# Mutating a helical minibinder against a DUF4325 protein

The target was a DUF4325 domain-containing protein from Pasteurellaceae, possibly a single domain of the full protein.

Target sequence: MNTKYINVAKDFSPKAFGRTEEHGPFNGTKFRKEFLEPIWKDYDRIEVDFSDFDASPGSTFLSGAFLMLVTKDNYSYDEVKNKLVILPKDSVFPSSVDLLLERVKPNA

Starting design, a minibinder of 75 residues: SNKEKIKKIARKAKKLAKKIEKAAKPIVKELKKKLAKKDYGGITKYEAYRLEDAAITIVLRSQVIQQKAEELINQ

Predicted starting complex, target first:
């Protein structure tokens, strides 16, 4: 198994916020396009770690970073669900991302 | 028993989270409408984006709480 680990606070920004450039410079779309899309096909498993965050970043960041893999980049729900691993597992982030992705789960 | 006490708490948490979701959704809808028109209600653009994110996050996290509570109720 070929795994990529990314620490959002350290590798991207401790000030991660917002969906797009409209919301600010360290937004979820920027994270997706710079950290996820370029490596997406190179790894079987991508771990995204929100250690050093409390209850933020909120829903707009998670939407721009992860939901838009399906809605904008046209990766399948199953591929994103199976490849993407949100950490820490005992934080609010895995359940938040799972619930966001459920909104775009295929009907069949 | 401790299981029944946990289930009772989970039912209360689910009920409260459902009320929070119901109250928050129209606020999210109104905020999105105002921000689409660049109506920031007398605060800065960035404060308005923070408020919108907080409101959307309240909806999302209330849904997570309902899901987790349901799992506990049905264990």
């Amino acid at each position: 198994m070929n795994t990529k680990y990314i620490n959002v606070a350290k590798d991207f920004s401790p000030k991660a916020f917002g969906r797009t450039e409209e919301h600010g410079p360290f937004n979820g779309t920027k994270f997706r396009k710079e950290f996820l899309e370029p490596i997406w096909k190179d790894y079987d498993r991508i771990e995204v770690d929100f250690s050093d965050f409390d209850a933020s970043p909120g829903s707009t960041f998670l939407s721009g970073a992860f939901l838009m893999l399906v809605t904008k980049d046209n990766y399948s729900y199953d591929e994103v669900k199976n490849k993407l691993v949100i950490l820490p597992k005992d934080s609010v982030f895995p359940s938040s991302v799972d619930l966001l992705l459920e909104r775009v789960k295929p009907n069949a | 028993s401790n299981k029944e006490k946990i289930k009772k708490i989970a039912r209360k948490a689910k009920k409260l989270a459902k009320k929070i979701e119901k109250a928050a959704k129209p606020i999210v809808k109104e905020l999105k409408k105002k921000l689409a028109k660049k109506d920031y209600g007398g605060i800065t653009k960035y404060e308005a984006y923070r408020l919108e994110d907080a409101a959307i996050t309240i909806v999302l996290r209330s849904q997570v709480i309902q899901q987790k509570a349901e799992e506990l109720i049905n264990q």

The site on the target included a loop bearing F17, the nearby helical residues E22 and H23, a loop running into a helix at G58, S59 and T60, and a helical surface carrying V92, S95, S96, L99 and L100. The binder lay across it with its second helix.

All structures and binding effects described here were computed, and would need experiments to confirm them. Each mutant was made from the best design so far, called the parent, and compared with it.

## R50Y

The binder's R50, in helix 2, rested against the target's F17. Tyrosine in its place was predicted to impair binding. Y50 still met F17, so the contacts did not explain the loss, though arginine's charge or flexibility may have mattered.

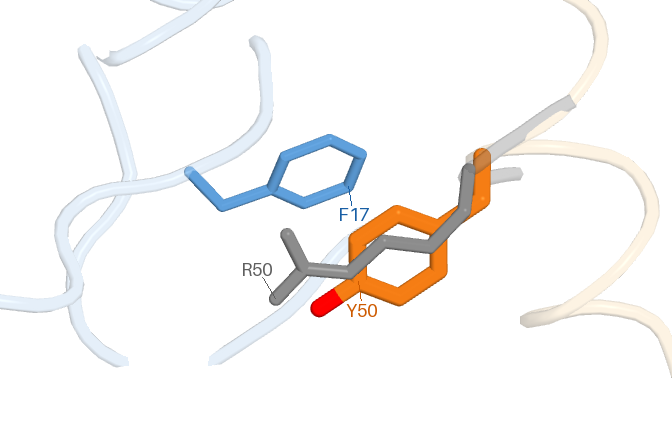
R50Y beside the target's F17, with the old side chain in gray, the new one in orange and the target in blue. Only one of the repeated predictions is pictured each time, with dashes for its possible hydrogen bonds; the text goes by what most predictions agree on, which may be fewer bonds.

## L60H

L60, midway along the binder's second helix, sat against the target's S59, S96, L99 and L100. The histidine mutant was more likely to bind, by the model, and became the parent. H60 kept those neighbors and added hydrogen bonds to S59 and the backbone of S96. A ring able to pair with polar groups may have suited this mix of serines and leucines, offsetting the loss of some contacts from binder D53, I56 and T57 to the target's S59.

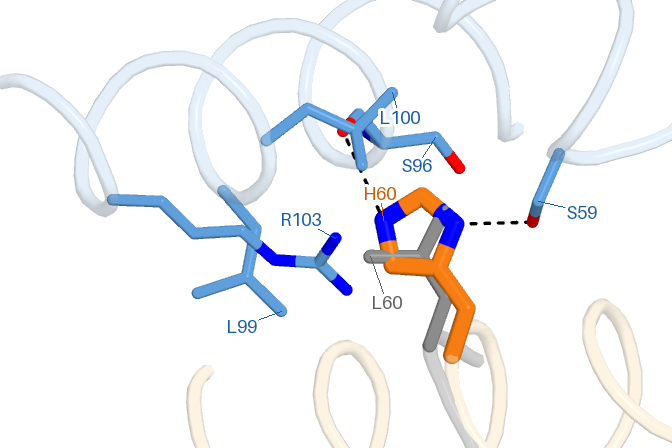
L60H among target residues S59, S96, L99, L100 and R103.

## I56L

In the new parent, I56 of helix 2 only grazed the target's S59 and T60. Changing it to leucine was predicted to be deleterious. L56 made similarly faint contact with both, and with the target's R19, leaving no clear reason for the decline.

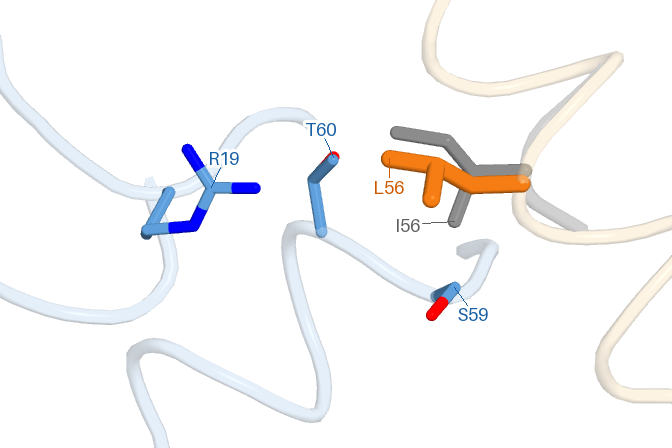
I56L near the target's R19, S59 and T60.

## H60F

Phenylalanine replaced the binder's H60, which had hydrogen-bonded to the target's S59 and S96 and leaned on L99 and L100. This was predicted to impair binding severely, and the mutant could not be placed reliably on the target. Phenylalanine's larger ring cannot form those hydrogen bonds and may also have been too bulky for the space.

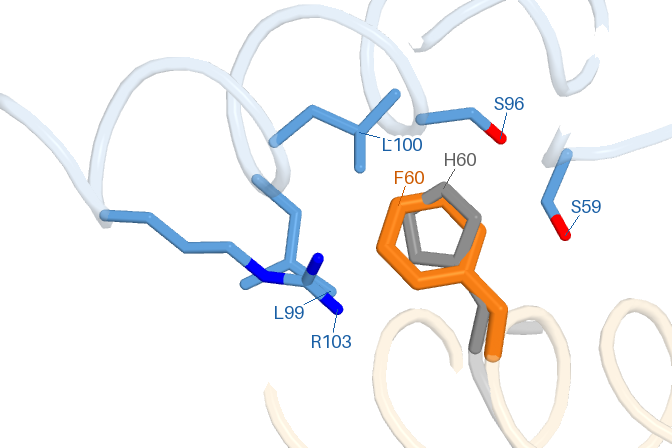
H60F with the target's S59, S96, L99, L100 and R103.

## K45I/Y49K/R50S/V64P

These mutations all fell in helix 2. Binder K45 had brushed the target's E22, Y49 had contacted F17, E22 and H23, R50 had met F17, and V64 had lain against S95 and L99. By the model, the mutant was far less likely to bind. No dependable complex emerged. Proline could have disrupted the helix while the mutations at 49 and 50 uncovered the target's F17, but their effects were not separable here.

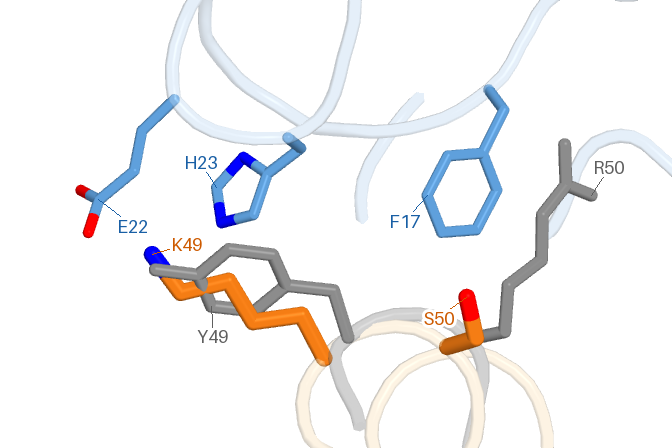
Y49K and R50S, with the mutant laid onto the parent's pose beside target residues F17, E22 and H23.

## R61L

From helix 2, R61 hydrogen-bonded to the target backbone at A55 and P57 and touched V92. Leucine here was predicted to be deleterious. L61 only skimmed the target's V92 and S96, and the hydrogen bonds from binder H60 to target S59 and from binder K68 to target S95 disappeared. A short, nonpolar side chain probably left the target loop without a partner.

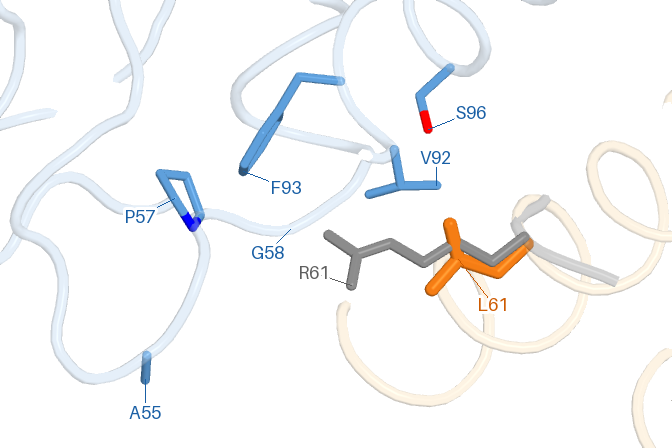
R61L with target residues A55, P57, G58, V92, F93 and S96.

## K45R/L51F/H60L/Q67R

Within helix 2, K45 and Q67 had lightly touched the target's E22 and L99, respectively, and L51 had no lasting contact. Binder H60 had been hydrogen-bonded to the target's S59 and S96. Together the mutations were predicted to impair binding.

R45 gained a hydrogen bond to the backbone of target E22, while R67 met L99 and formed a salt bridge with the target's E102. L60 gave up histidine's hydrogen bonds, although binder D53, I56 and T57 recovered their contacts with S59. Undoing L60H may have contributed, and new polar contacts at the edges did not ensure a better design.

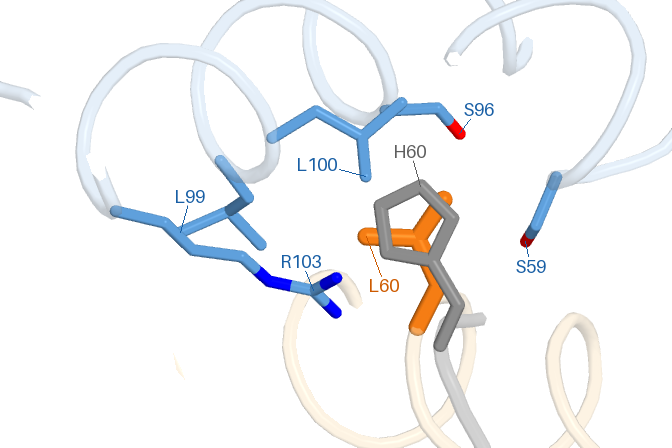
H60L amid the target's S59, S96, L99, L100 and R103.

## A17G/E52D/I56L/H60L

Neither A17 in binder helix 1 nor E52 in helix 2 had a persistent target contact. I56 had grazed the target's S59 and T60, and H60 had hydrogen-bonded to S59 and S96. The combination was predicted to be beneficial, and all four mutations were carried forward in the new parent.

G17 made no lasting contact, D52 and L56 touched the target only lightly, and L60 settled against the target's S59, S96 and L100. Elsewhere, binder D53 regained its hydrogen bond to the S59 backbone, V64 reached S96, and Q67 closed onto L99. The helix may have seated a little differently. No single mutation could be credited: earlier comparisons had favored I56 and H60 over leucine, so the gain presumably came from the other mutations or from their interplay.

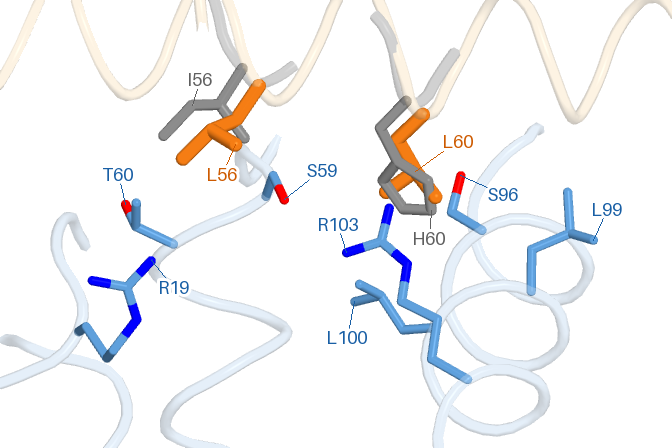
H60L and I56L with target residues R19, S59, T60, S96, L99, L100 and R103.

## R50W/D53R/L56H/L60D

Along helix 2, R50 and D53 had both touched the target's F17, and D53 had also hydrogen-bonded to S59 and T60. Binder L56 made only glancing contact, while L60 sat against target S59, S96 and L100. This mutant was predicted to be strongly deleterious and gave no trustworthy arrangement of the two proteins. Reversing the charge at 53 and putting a carboxylate near the target's L100 were both plausible causes.

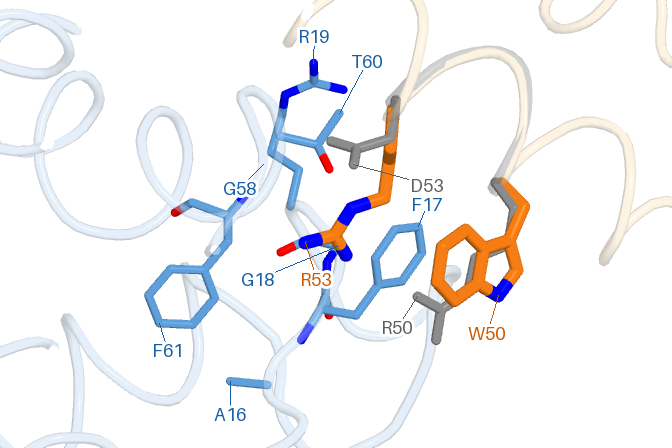
D53R and R50W, with the mutant overlaid on the parent's pose near the target's F17, R19, G58, T60 and F61.

## R61K

In this parent, R61 hydrogen-bonded to the target's S56 and the backbone of P57, and lay against V92. With lysine there, the design was less likely to bind, by the model. K61 retained only the bond to S56. Positive charge alone seemed insufficient, perhaps because lysine lacks arginine's broad, flat tip.

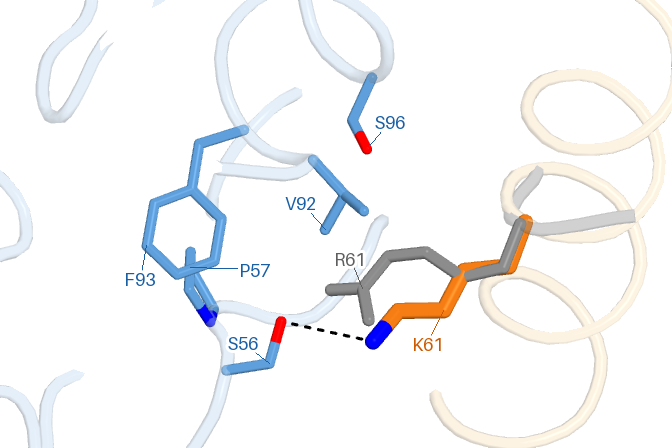
R61K beside the target's S56, P57, V92, F93 and S96.

## Y46E/Y49L/R50H/L60F

On helix 2, Y46 had skimmed the target's E22 and H23, Y49 had engaged both along with F17, and R50 had met F17. Binder L60 had contacted target S59, S96 and L100. The mutations were predicted to impair binding greatly, and the model found no convincing complex. Phenylalanine at 60 had already fared badly alone, though losing the ring at 49 could also have hurt.

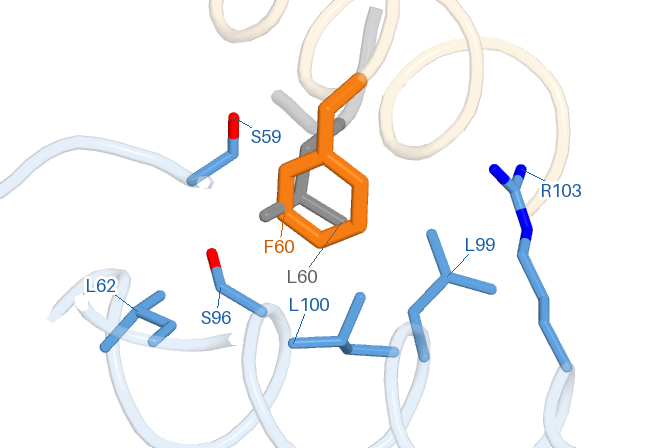
L60F among target residues S59, L62, S96, L99, L100 and R103.

## D53E

The binder's D53 nestled against the target's F17, G58 and T60, hydrogen-bonding to the backbone of S59 and T60 and to the T60 side chain. Lengthening it to glutamate was predicted to be highly deleterious. The binder's placement became uncertain even though the charge was preserved. Backbone NH groups at the start of a helix are good partners for a carboxylate, and the extra methylene probably pushed this one out of position.

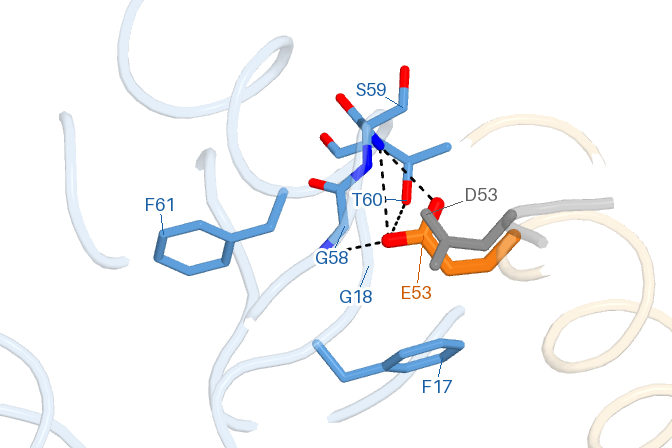
D53E with the target's F17, G18, G58, S59, T60 and F61.

## D53W

Tryptophan was substituted for the same aspartate, the partner of the target's S59 and T60. The model rated this mutant much less likely to bind. There was no reliable complex from which to read contacts, but a bulky indole presumably could neither fit the space nor reproduce the carboxylate's hydrogen bonds.

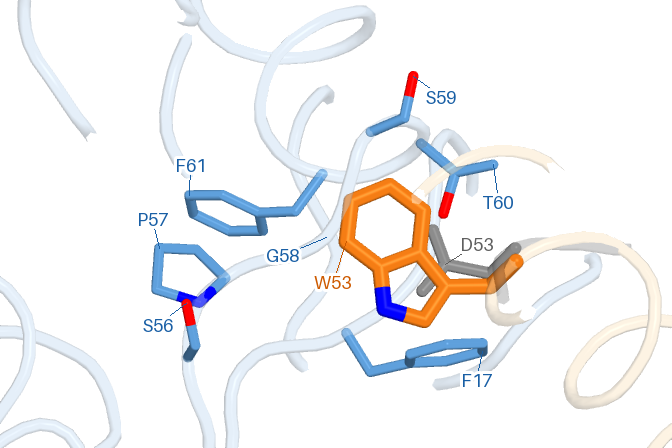
D53W, with the mutant superimposed on the parent's pose near target residues F17, G58, S59 and T60.

## R50W/L56H/Q63I/Q67F

In helix 2, R50 had rested on the target's F17 and Q67 on L99. Binder L56 had faint contacts around target S59, as did Q63 with L99 and R103. This set was predicted to impair binding sharply.

W50 still met F17 and H56 grazed S59. Binder I63 and L60 now engaged the target's L99, but F67 had no stable contact, Y49 lost F17, and V64 lost S96 and L99. The new side chains may have shifted the helix at the expense of existing contacts.

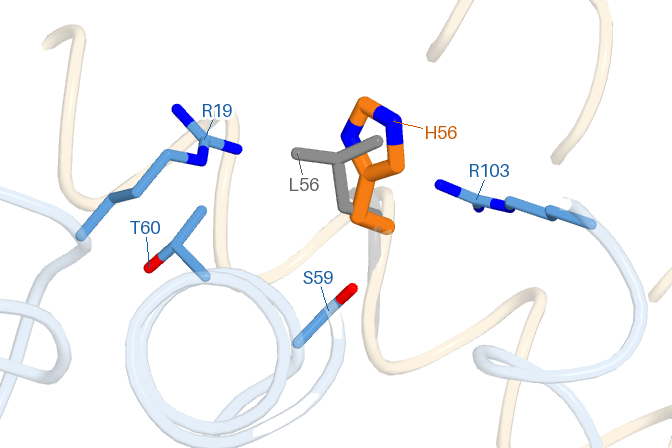
L56H near the target's R19, S59, T60 and R103.

## Y49W

The binder's Y49 lay against the target's F17, E22 and H23 and hydrogen-bonded to E22. Tryptophan was predicted to be deleterious at this position. W49 stayed against E22 and H23 but lost both the F17 contact and the hydrogen bond, which suggested that tyrosine's shape and hydroxyl mattered more than ring area.

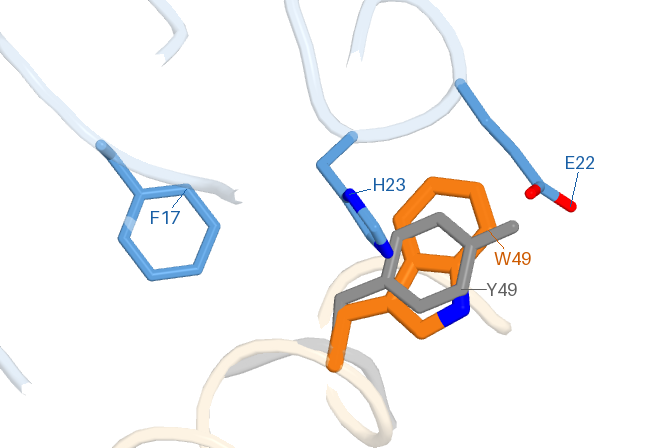
Y49W beside target residues F17, E22 and H23.

## R61Y

Tyrosine took the place of binder R61, which had linked the target's S56, P57 and V92. The mutation was predicted to be roughly neutral, and the parent kept arginine. Y61 lost the bond to the P57 backbone but hydrogen-bonded to S56 and still lay against V92. Combining a polar bond to the loop with contact at V92, which neither leucine nor lysine had managed, appeared to count for more than charge.

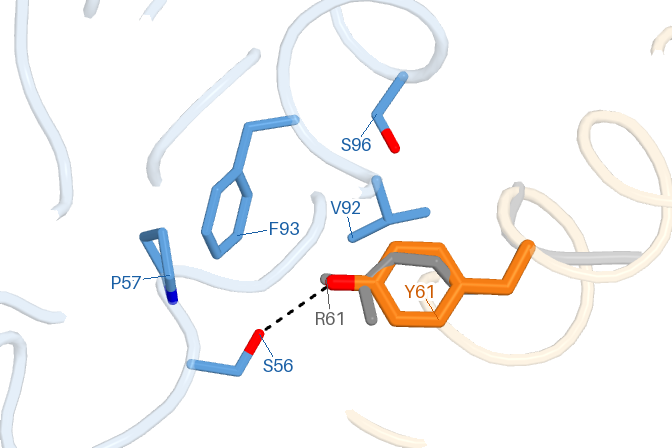
R61Y with the target's S56, P57, V92, F93 and S96.

## R50F/L56A/L60M/Q67V

Before these helix 2 mutations, R50 met the target's F17, L56 brushed R19, S59 and T60, L60 contacted S59, S96 and L100, and Q67 touched L99. The resulting mutant was far less likely to bind, by the model. M60 kept leucine's partners, but binder F50, A56 and V67 made only slight contact. Hydrogen bonds from binder R61 to target P57 and from binder K68 to target S95 were also lost. Several small losses probably added up.

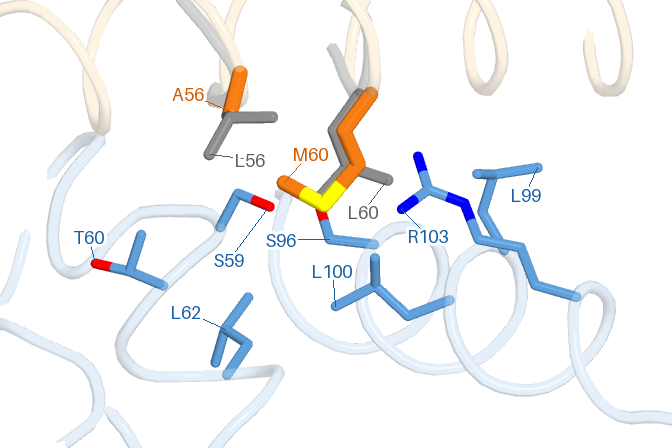
L60M and L56A among the target's S59, T60, L62, S96, L99, L100 and R103.

## Y49K

Binder Y49, which spanned the target's F17, E22 and H23, was changed to lysine on its own. The effect was predicted to be strongly deleterious. K49 formed a salt bridge with E22 and stayed against H23 but no longer met F17, and binder Q67 lost its hold on target L99. The salt bridge apparently could not make up for the ring's contact with F17, which tryptophan had also lost.

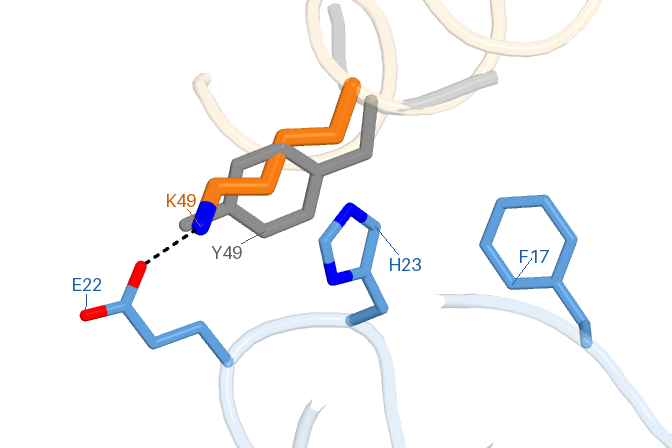
Y49K next to the target's F17, E22 and H23.

## D53V

Valine replaced binder D53, which had touched the target's F17 and G58 and hydrogen-bonded to S59 and T60. It was predicted to impair binding severely, with no well-defined complex. Valine is compact, but its side chain cannot accept hydrogen bonds. Taken with glutamate and tryptophan, it suggested that this position needed both aspartate's length and its carboxylate.

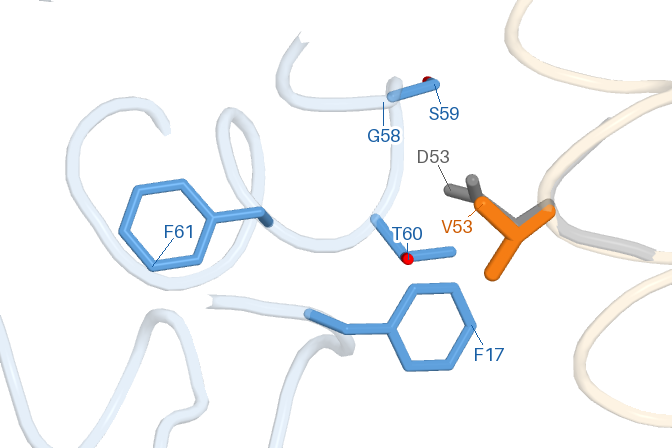
D53V, with the mutant laid over the parent's pose beside target residues F17, G58, S59, T60 and F61.

## The best design: A17G/E52D/I56L

The best design came from the A17G/E52D/I56L/H60L mutant. Because position 60 had returned to leucine, it differed from the start only by A17G/E52D/I56L. By the model, it was far more likely to bind than the starting design, and its interface was predicted with confidence.

Final sequence: SNKEKIKKIARKAKKLGKKIEKAAKPIVKELKKKLAKKDYGGITKYEAYRLDDAALTIVLRSQVIQQKAEELINQ

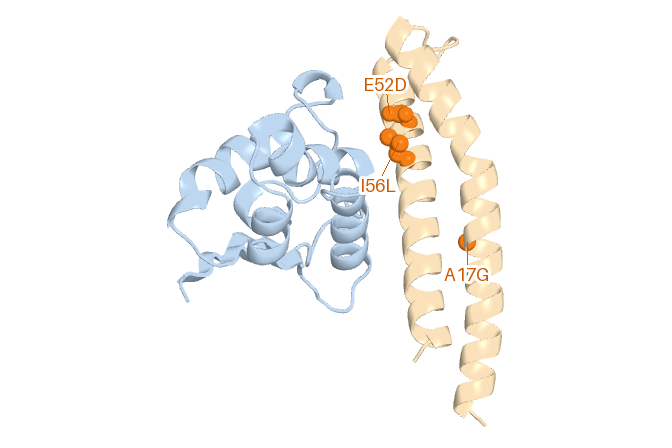
The final complex, with the target in pale blue, the binder in pale orange and the side chains that differ from the start as orange spheres.

## What the predictions favored

The predictions favored a binder helix with aspartate at 53, hydrogen-bonded to the target's S59 and T60. They preferred tyrosine at 49, reaching the target's F17, E22 and H23, and arginine at 50, also against F17. Binder position 60 accommodated leucine or histidine against target S59, S96 and L100: histidine did better in the starting background, while the best design carried leucine. Position 61 was served by arginine or tyrosine, each able to hydrogen-bond to the target loop while touching V92.

Binder T57 added a hydrogen bond to the target's S59 backbone, and V64, Q67 and K68 completed the interface along the target's S95, S96 and L99. The retained G17, D52 and L56 had little or no direct contact and were supported only as a group.

The predictions argued against replacing the binder's D53, even with glutamate, and against phenylalanine at 60, leucine or lysine at 61, and mutations at 49 that gave up the target's F17. Proline within the contact helix and a carboxylate at 60 also looked unfavorable, though each appeared only alongside other mutations. New salt bridges at the rim did not rescue mutants that had lost contacts elsewhere.